Nanobody substitutions against a GHKL domain-containing protein

The target is a GHKL domain-containing protein from Flavonifractor plautii: MFAFQFAKIIVPYQYPNELIDGGEFLNQLLYEECTELESEGFLVKQIPMFNSGYFCRLHIGDIRRSFDNIFSNLRKYADPKIPIVITEKEQQNQICVMIENYKSKQPLKTASHKIGLMTIQTLVEQNGGSVNIEHDITKFSIEILLPVMQVPDCNSDI

The starting nanobody, numbered sequentially along its chain, is: QVQLVESGGGSVQAGGSLRLSCAASGKTSSLLLMGWFRQAPGKEREGVAALNIRGGITYYADSVKGRFTVSLDNAKNTVYLQMNSLKPEDTALYYCAAAEYTSYNPFRPEIYDYWGQGTQVTVSA

This is the structural model for those sequences.
Amino acid sequence: MFAFQFAKIIVPYQYPNELIDGGEFLNQLLYEECTELESEGFLVKQIPMFNSGYFCRLHIGDIRRSFDNIFSNLRKYADPKIPIVITEKEQQNQICVMIENYKSKQPLKTASHKIGLMTIQTLVEQNGGSVNIEHDITKFSIEILLPVMQVPDCNSDI
Amino acid sequence: QVQLVESGGGSVQAGGSLRLSCAASGKTSSLLLMGWFRQAPGKEREGVAALNIRGGITYYADSVKGRFTVSLDNAKNTVYLQMNSLKPEDTALYYCAAAEYTSYNPFRPEIYDYWGQGTQVTVSA
């Protein structure tokens, strides 16, 4: 019931492979994914992108599918009692999204997990980005890097 | 580190009002979320209201919606809880909490990094 009342940001449905404000897009995408995840009992902590004007040329469907896969994995493998930490920032002409979780006490190890990570990597790389994965026996971390388009100074009104 | 100090608690009759304050000091520039929790004797601590510092978005538990208002004074790093139309069931120890992260479900105590010692609110019938 309360989820409808907190959806203030509307990301317009966009054409594939278009120039968009990447921080605003990712903030809205993560809002949608995280509110659903929390309704299922998971905990999320976040540092969102605060500034605007970081424009990216992205195929929206690819990026949404990538994050759907990331969040599907969180549902399957994350310990729901320990907060999932999501950090968004811009640095060195890239938007960086880091998602960290602790693994469940009874983790599922499947070939489908490896295939899902390959799919995420493929979709992100098709958009000029990259994926860094780090994990050990207790933690999993995935970092998505998306390139920011360079814009002339005279276009500084964002 | 951040220190939180609550004030403004006290005793009132049902239907009355109180305004709680939570002053934050220390390295407050990293804070993104502040919230109010309460705990009655023998009950679990529950979320009451919260405020996203950057965006000004507020959150309220159903039991207080329409009666309580959370607000922020940026210049003083102070969060307020205006409590109107108080009921005996609002009697509790009220805690201020703060976090260096945001959350879409800010009533989970586990997301908060800093806690005050609490201020008592007592509402008589």
């Amino acid at each position: 019931m309360f989820a409808f009342q907190f959806a203030k940001i509307i990301v317009p449905y966009q054409y594939p492979n278009e120039l968009i404000d990447g921080g605003e897009f990712l903030n809205q995408l993560l809002y949608e994914e995280c509110t659903e995840l929390e309704s299922e009992g998971f905990l999320v902590k976040q540092i969102p992108m605060f500034n605007s004007g970081y424009f990216c040329r992205l195929h929206i469907g690819d990026i949404r599918r990538s994050f759907d896969n990331i969040f599907s994995n969180l549902r399957k493998y994350a310990d729901p009692k320990i907060p999932i930490v999501i950090t968004e920032k811009e640095q060195q002409n890239q938007i960086c999204v880091m998602i960290e979780n602790y693994k469940s006490k009874q983790p599922l190890k499947t070939a489908s997990h490896k295939i899902g990570l390959m799919t995420i990597q493929t979709l992100v790389e098709q958009n000029g980005g990259s994926v860094n994965i780090e994990h050990d026996i207790t933690k999993f971390s995935i970092e998505i890097l998306l390139p920011v388009m360079q814009v002339p100074d005279c276009n500084s009104d964002i | 580190q951040v220190q939180l100090v609550e004030s403004g608690g006290g005793s009132v009759q049902a239907g009355g009002s109180l305004r709680l304050s939570c002053a934050a000091s220390g390295k407050t520039s990293s804070l993104l979320l502040m919230g109010w929790f309460r705990q009655a004797p023998g009950k679990e601590r529950e979320g009451v209201a919260a405020l996203n510092i950057r965006g000004g978005i507020t959150y309220y538990a159903d039991s207080v919606k329409g009666r309580f208002t959370v607000s922020l004074d940026n210049a003083k790093n102070t969060v307020y809880l205006q409590m109107n139309s108080l009921k005996p069931e609002d009697t509790a120890l009220y805690y201020c909490a703060a976090a260096e992260y945001t959350s879409y479900n800010p009533f989970r105590p586990e997301i908060y990094d800093y806690w005050g010692q609490g201020t008592q609110v007592t509402v008589s019938a």

All structures and binding effects here are model predictions, not experimental findings.

1. What does S103V do in the binder's CDR3? Prediction: the mutant comes out far behind the starting design and has no reliable pose. S103 hydrogen-bonds to the target's E38 and V44 backbone. Valine replaces the hydroxyl with a branched hydrocarbon, probably leaving those polar groups unsatisfied.

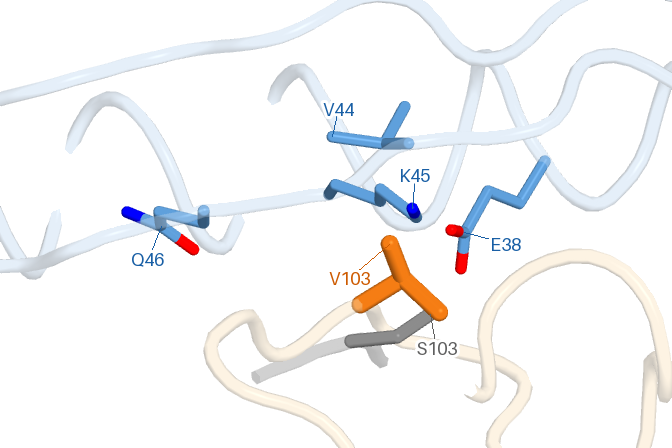
S103V overlaid on the earlier pose near target E38, V44, K45 and Q46, with the old side chain gray, the new one orange and target residues blue. Only one of the repeated predictions is pictured each time, with dashes for its possible hydrogen bonds; the text follows the consensus of the predictions, so the two can differ.

2. How does I57Q in CDR2 fare together with R108F in CDR3? Prediction: binding is improved, and this mutant becomes the working design. Position 57 makes no lasting target contact before or after. Both arginine and phenylalanine at 108 rest against the target's L43, which may prefer an uncharged neighbor, but the substitutions arrive together and neither can take the credit.

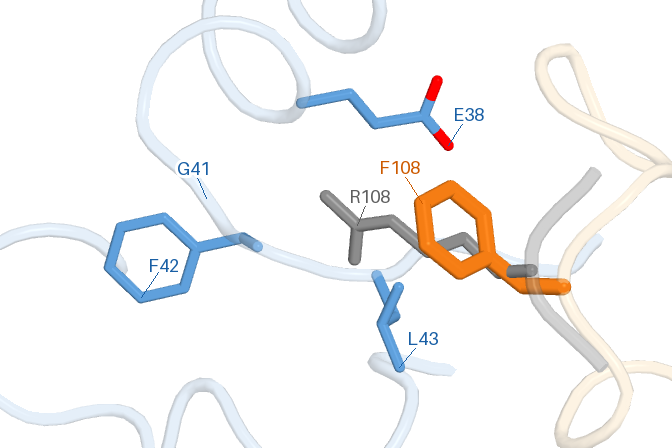
R108F with target E38, G41, F42 and L43.

3. What follows from I111T in CDR3? Prediction: affinity is much lower. I111 lies against the target's K45, whose side chain is hydrocarbon for most of its length. Threonine, smaller and more polar, plausibly covers it less well, and the complex can no longer be placed with confidence.

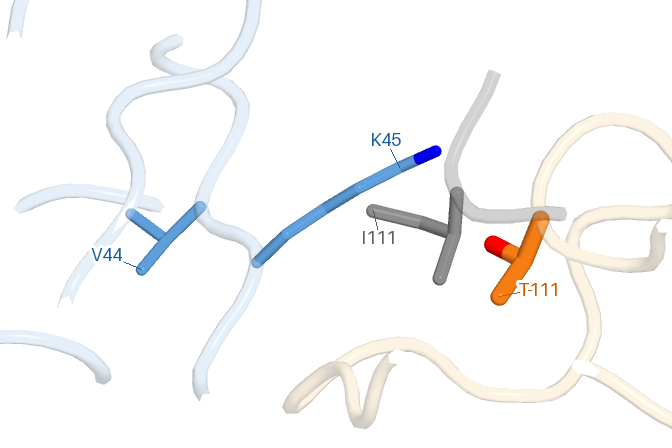
I111T beside target V44 and K45.

4. How does the calculation treat Y104M in CDR3? Prediction: it is strongly disfavored, and the binding mode becomes uncertain. Y104 sits against Y31, C34 and T35 on a target helix, and both touches and hydrogen-bonds to target Q46. Flexible methionine offers neither a flat ring nor a good hydrogen-bonding group, and either loss could matter.

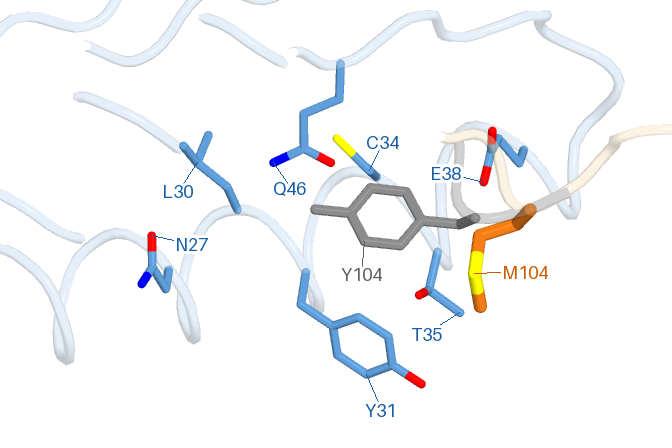
Y104M among target Y31, C34, T35, Q46 and their neighbors.

5. What happens with Y101D, also in CDR3? Prediction: the mutant is expected to be a far weaker binder. Y101 spreads across the target's strand residues K45, Q46, I47 and V85. Aspartate could in principle pair with the lysine, but no dependable pose emerges, suggesting that this partly hydrophobic patch needs broad coverage.

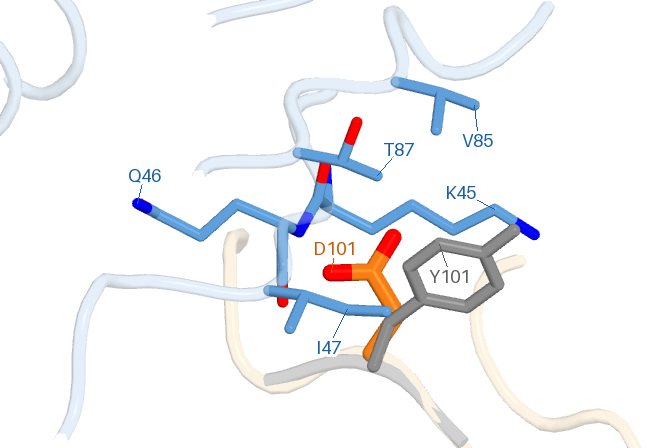
Y101D overlaid on the earlier pose, with target K45, Q46, I47, V85 and T87.

6. What is the effect of R54L in CDR2? Prediction: binding is sharply reduced, with no credible pose. R54 leans on F50 in a target loop. Leucine might seem a natural partner for phenylalanine, but arginine reaches farther and its flat, charged tip can interact well with aromatic rings, which may be the difference.

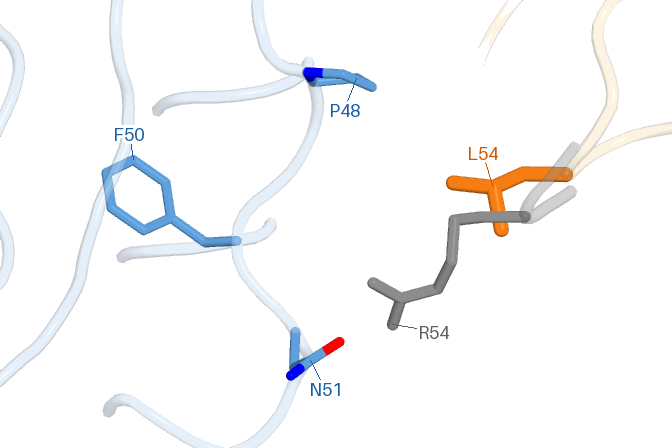
R54L near target P48, F50 and N51.

7. Where does F108P in CDR3 leave the binder? Prediction: it comes out ahead and is the new working design. Proline keeps the contact with target L43, so an aromatic ring is not required there. The binder's S103 regains its hydrogen bond to target E38, absent in the preceding design, and the binder's E110 now reaches target P83. Proline restricts the backbone and may hold CDR3 in a helpful shape.

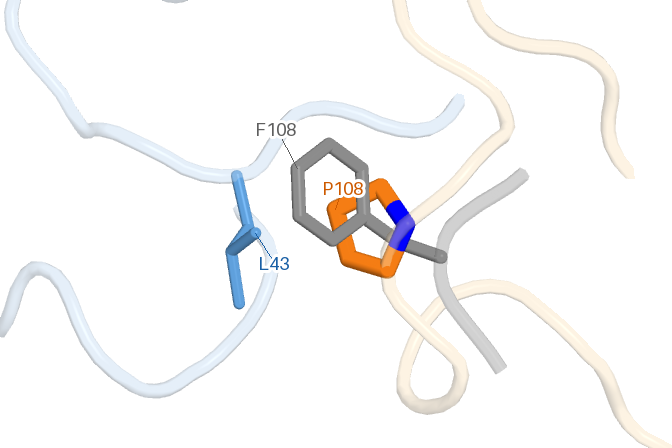
F108P beside target L43.

8. How does R54W in CDR2 compare? Prediction: affinity is lower. Tryptophan keeps the contact with target F50 and adds P48, but the binder's I111 comes away from target K45. Touching more of the target locally does not guarantee a better fit overall. As with leucine, the loss of arginine's charge or flexible reach may be responsible.

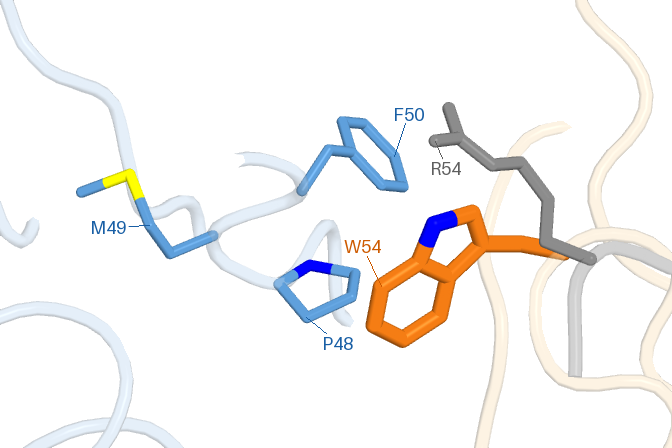
R54W with target P48, M49 and F50.

9. What comes of pairing E100R with T102V in CDR3? Prediction: the calculation disfavors the pair. Position 100 only grazes target I47 with either residue. V102 keeps threonine's backbone hydrogen bond and packing with target Q46, and adds P48. However, the binder's Y104 loses its hydrogen bond to Q46, and its I111 leaves target K45. The loop may shift, though either substitution could be the cause.

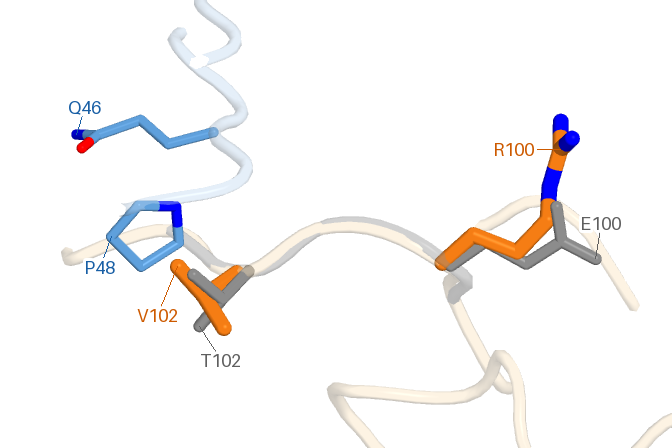
T102V and E100R, with target Q46 and P48.

10. What about Y104S with I111F, both in CDR3? Prediction: the mutant falls far behind, and its placement is unreliable. Serine removes the ring that meets the target helix and Q46, while phenylalanine puts a bulkier group where isoleucine meets target K45. Each position has already proved sensitive alone, so the blame cannot be assigned.

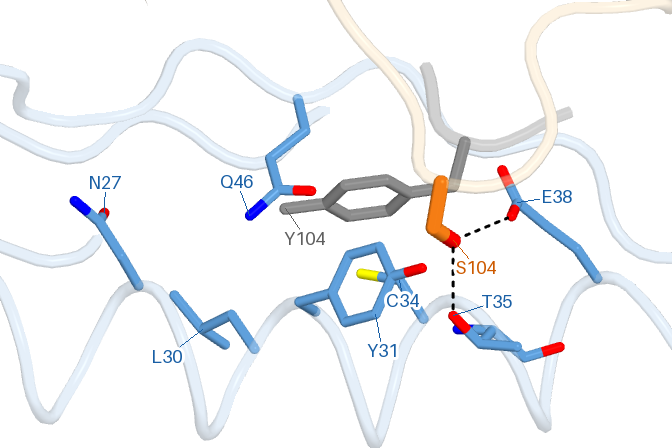
Y104S among target Y31, C34, T35, Q46 and their neighbors.

11. What does E110D change in CDR3? Prediction: binding is reduced. E110 rests on the target's L43 and P83, whereas aspartate only brushes L43, K81 and P83. The charge is the same, so glutamate's extra methylene probably supplies useful reach and packing.

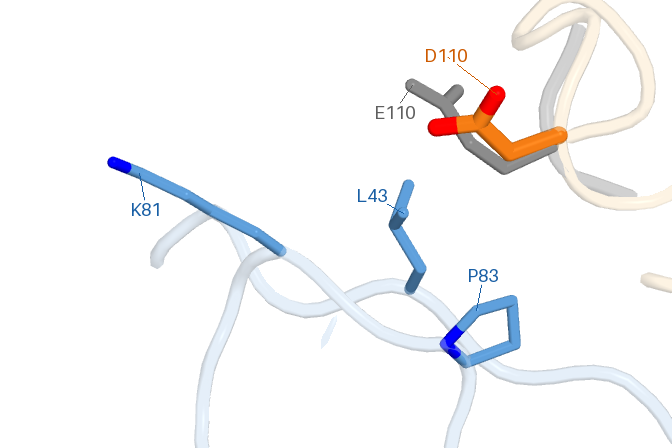
E110D near target L43, K81 and P83.

12. How do Y101Q and P108V fare together in CDR3? Prediction: they are heavily disfavored, and no trustworthy pose is found. Glutamine gives up the ring lying over target K45, Q46, I47 and V85, and valine relaxes the backbone constraint beside target L43. The Y101D result makes the lost tyrosine a likely cause, but this mutant does not isolate it.

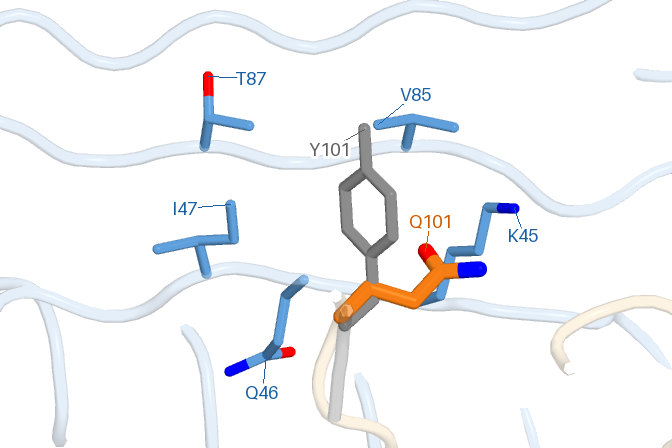
Y101Q overlaid on the earlier pose, with target K45, Q46, I47, V85 and T87.

13. What does A99D do near the start of CDR3? Prediction: affinity is higher, and the mutant takes over as the working design. Alanine makes no persistent target contact, while aspartate lies against target K45 and forms a salt bridge with it. The binder's S103 now also touches K45, and its I111 gains a backbone hydrogen bond to that lysine. Enclosing K45 with a complementary charge apparently outweighs the loss of the hydrogen bond between binder Y104 and target Q46.

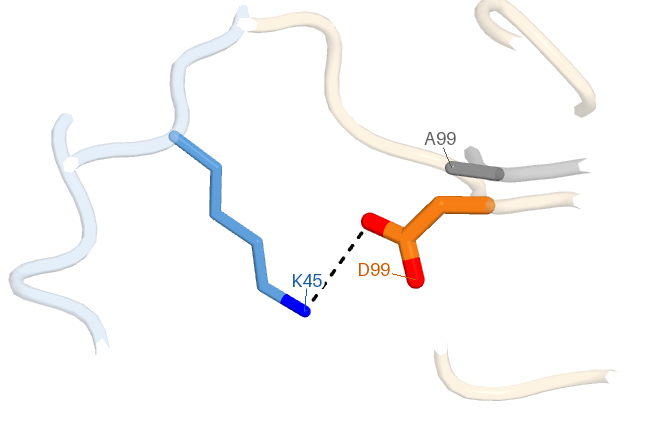
A99D beside target K45.

14. What results from L32A in CDR1? Prediction: the mutant comes out well behind, by a large margin. L32 nestles against the target's I47 and F50, and alanine holds no stable contact with the target. The binder's Y104 recovers its hydrogen bond to target Q46, but that seems a poor exchange for the hydrophobic packing.

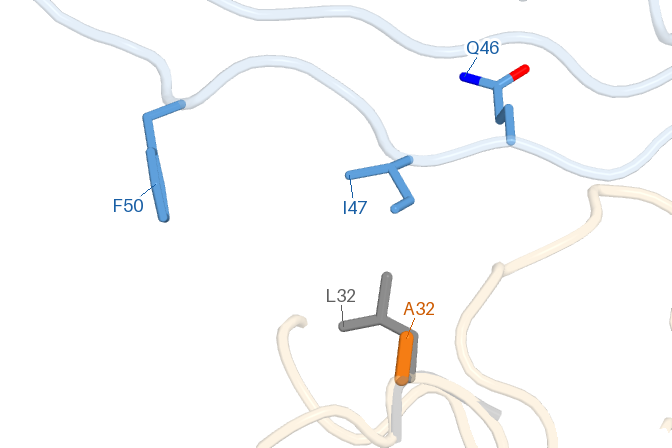
L32A with target Q46, I47 and F50.

15. How does Y104H in CDR3 turn out? Prediction: binding is essentially unchanged, and the working design keeps tyrosine. Histidine still lies against target Y31 and T35, and hydrogen-bonds to Q46 where tyrosine now only packs. The binder's E110 loses contact with target P83. Set beside the methionine result, this suggests that a flat ring with a polar group suits the site.

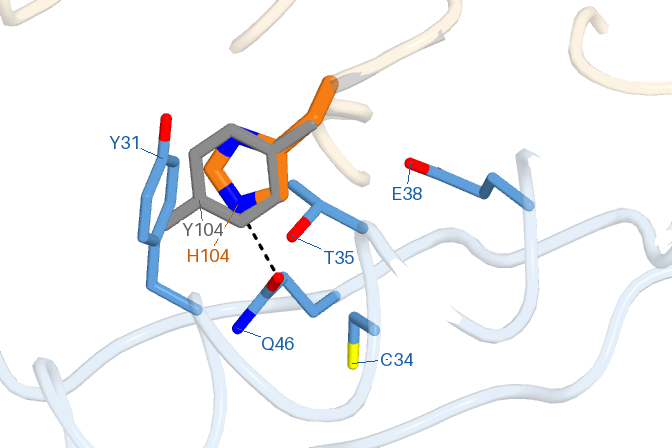
Y104H among target Y31, C34, T35, E38 and Q46.

16. What happens when S103Y joins Y104W in CDR3? Prediction: a much weaker binder is expected, with no well-defined pose. Small S103 fits against target E38, V44 and K45, and Y104 against Y31, T35 and Q46. Enlarging both may crowd the space between the target's helix and strand. Tryptophan is never tried alone, so its own effect is unknown.

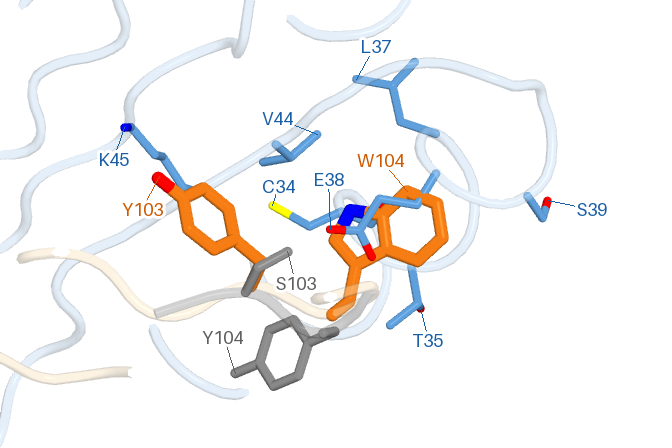
Y104W and S103Y overlaid on the earlier pose, with target C34, T35, E38, V44, K45 and their neighbors.

The best design overall is mutant 13, which carries I57Q, A99D and R108P relative to the start. It comes out far ahead of the starting nanobody in the prediction, with a confidently modelled interface.

Its sequence is: QVQLVESGGGSVQAGGSLRLSCAASGKTSSLLLMGWFRQAPGKEREGVAALNIRGGQTYYADSVKGRFTVSLDNAKNTVYLQMNSLKPEDTALYYCAADEYTSYNPFPPEIYDYWGQGTQVTVSA

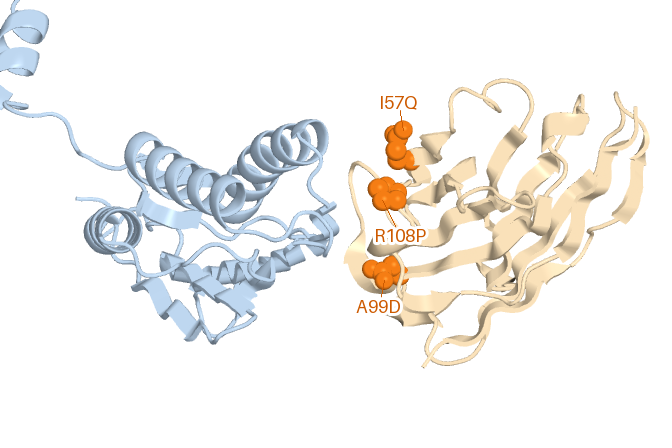
The final complex, with the target pale blue, the binder pale orange and the side chains that differ from the start as orange spheres.

What does this target want from a binder? The predictions favor a CDR3 that lies along the target strand from L43 to I47 and surrounds K45. In the final model, the binder's D99 and D113 form salt bridges with that lysine, I111 provides hydrophobic cover and a backbone hydrogen bond, and Y101 lays a broad ring across it and the neighboring I47 and V85. The binder's T102 pairs backbone to backbone with target Q46.

Toward the target helix, the predictions favor a small hydroxyl side chain at binder position 103 for E38 and the V44 backbone, and tyrosine or histidine at 104 for Y31 and T35. Target L43 is best served by proline at binder position 108 and the full length of glutamate at 110. Target F50 is best met by leucine at binder position 32 and arginine at 54.

The calculations argue against shortening the side chains at binder positions 32, 110 and 111, giving up the rings at 101 and 104, removing the hydroxyl at 103, enlarging 103 and 104 together, or trading R54 for a hydrophobic residue. They favor adding a complementary charge beside target K45 while keeping the existing packing intact.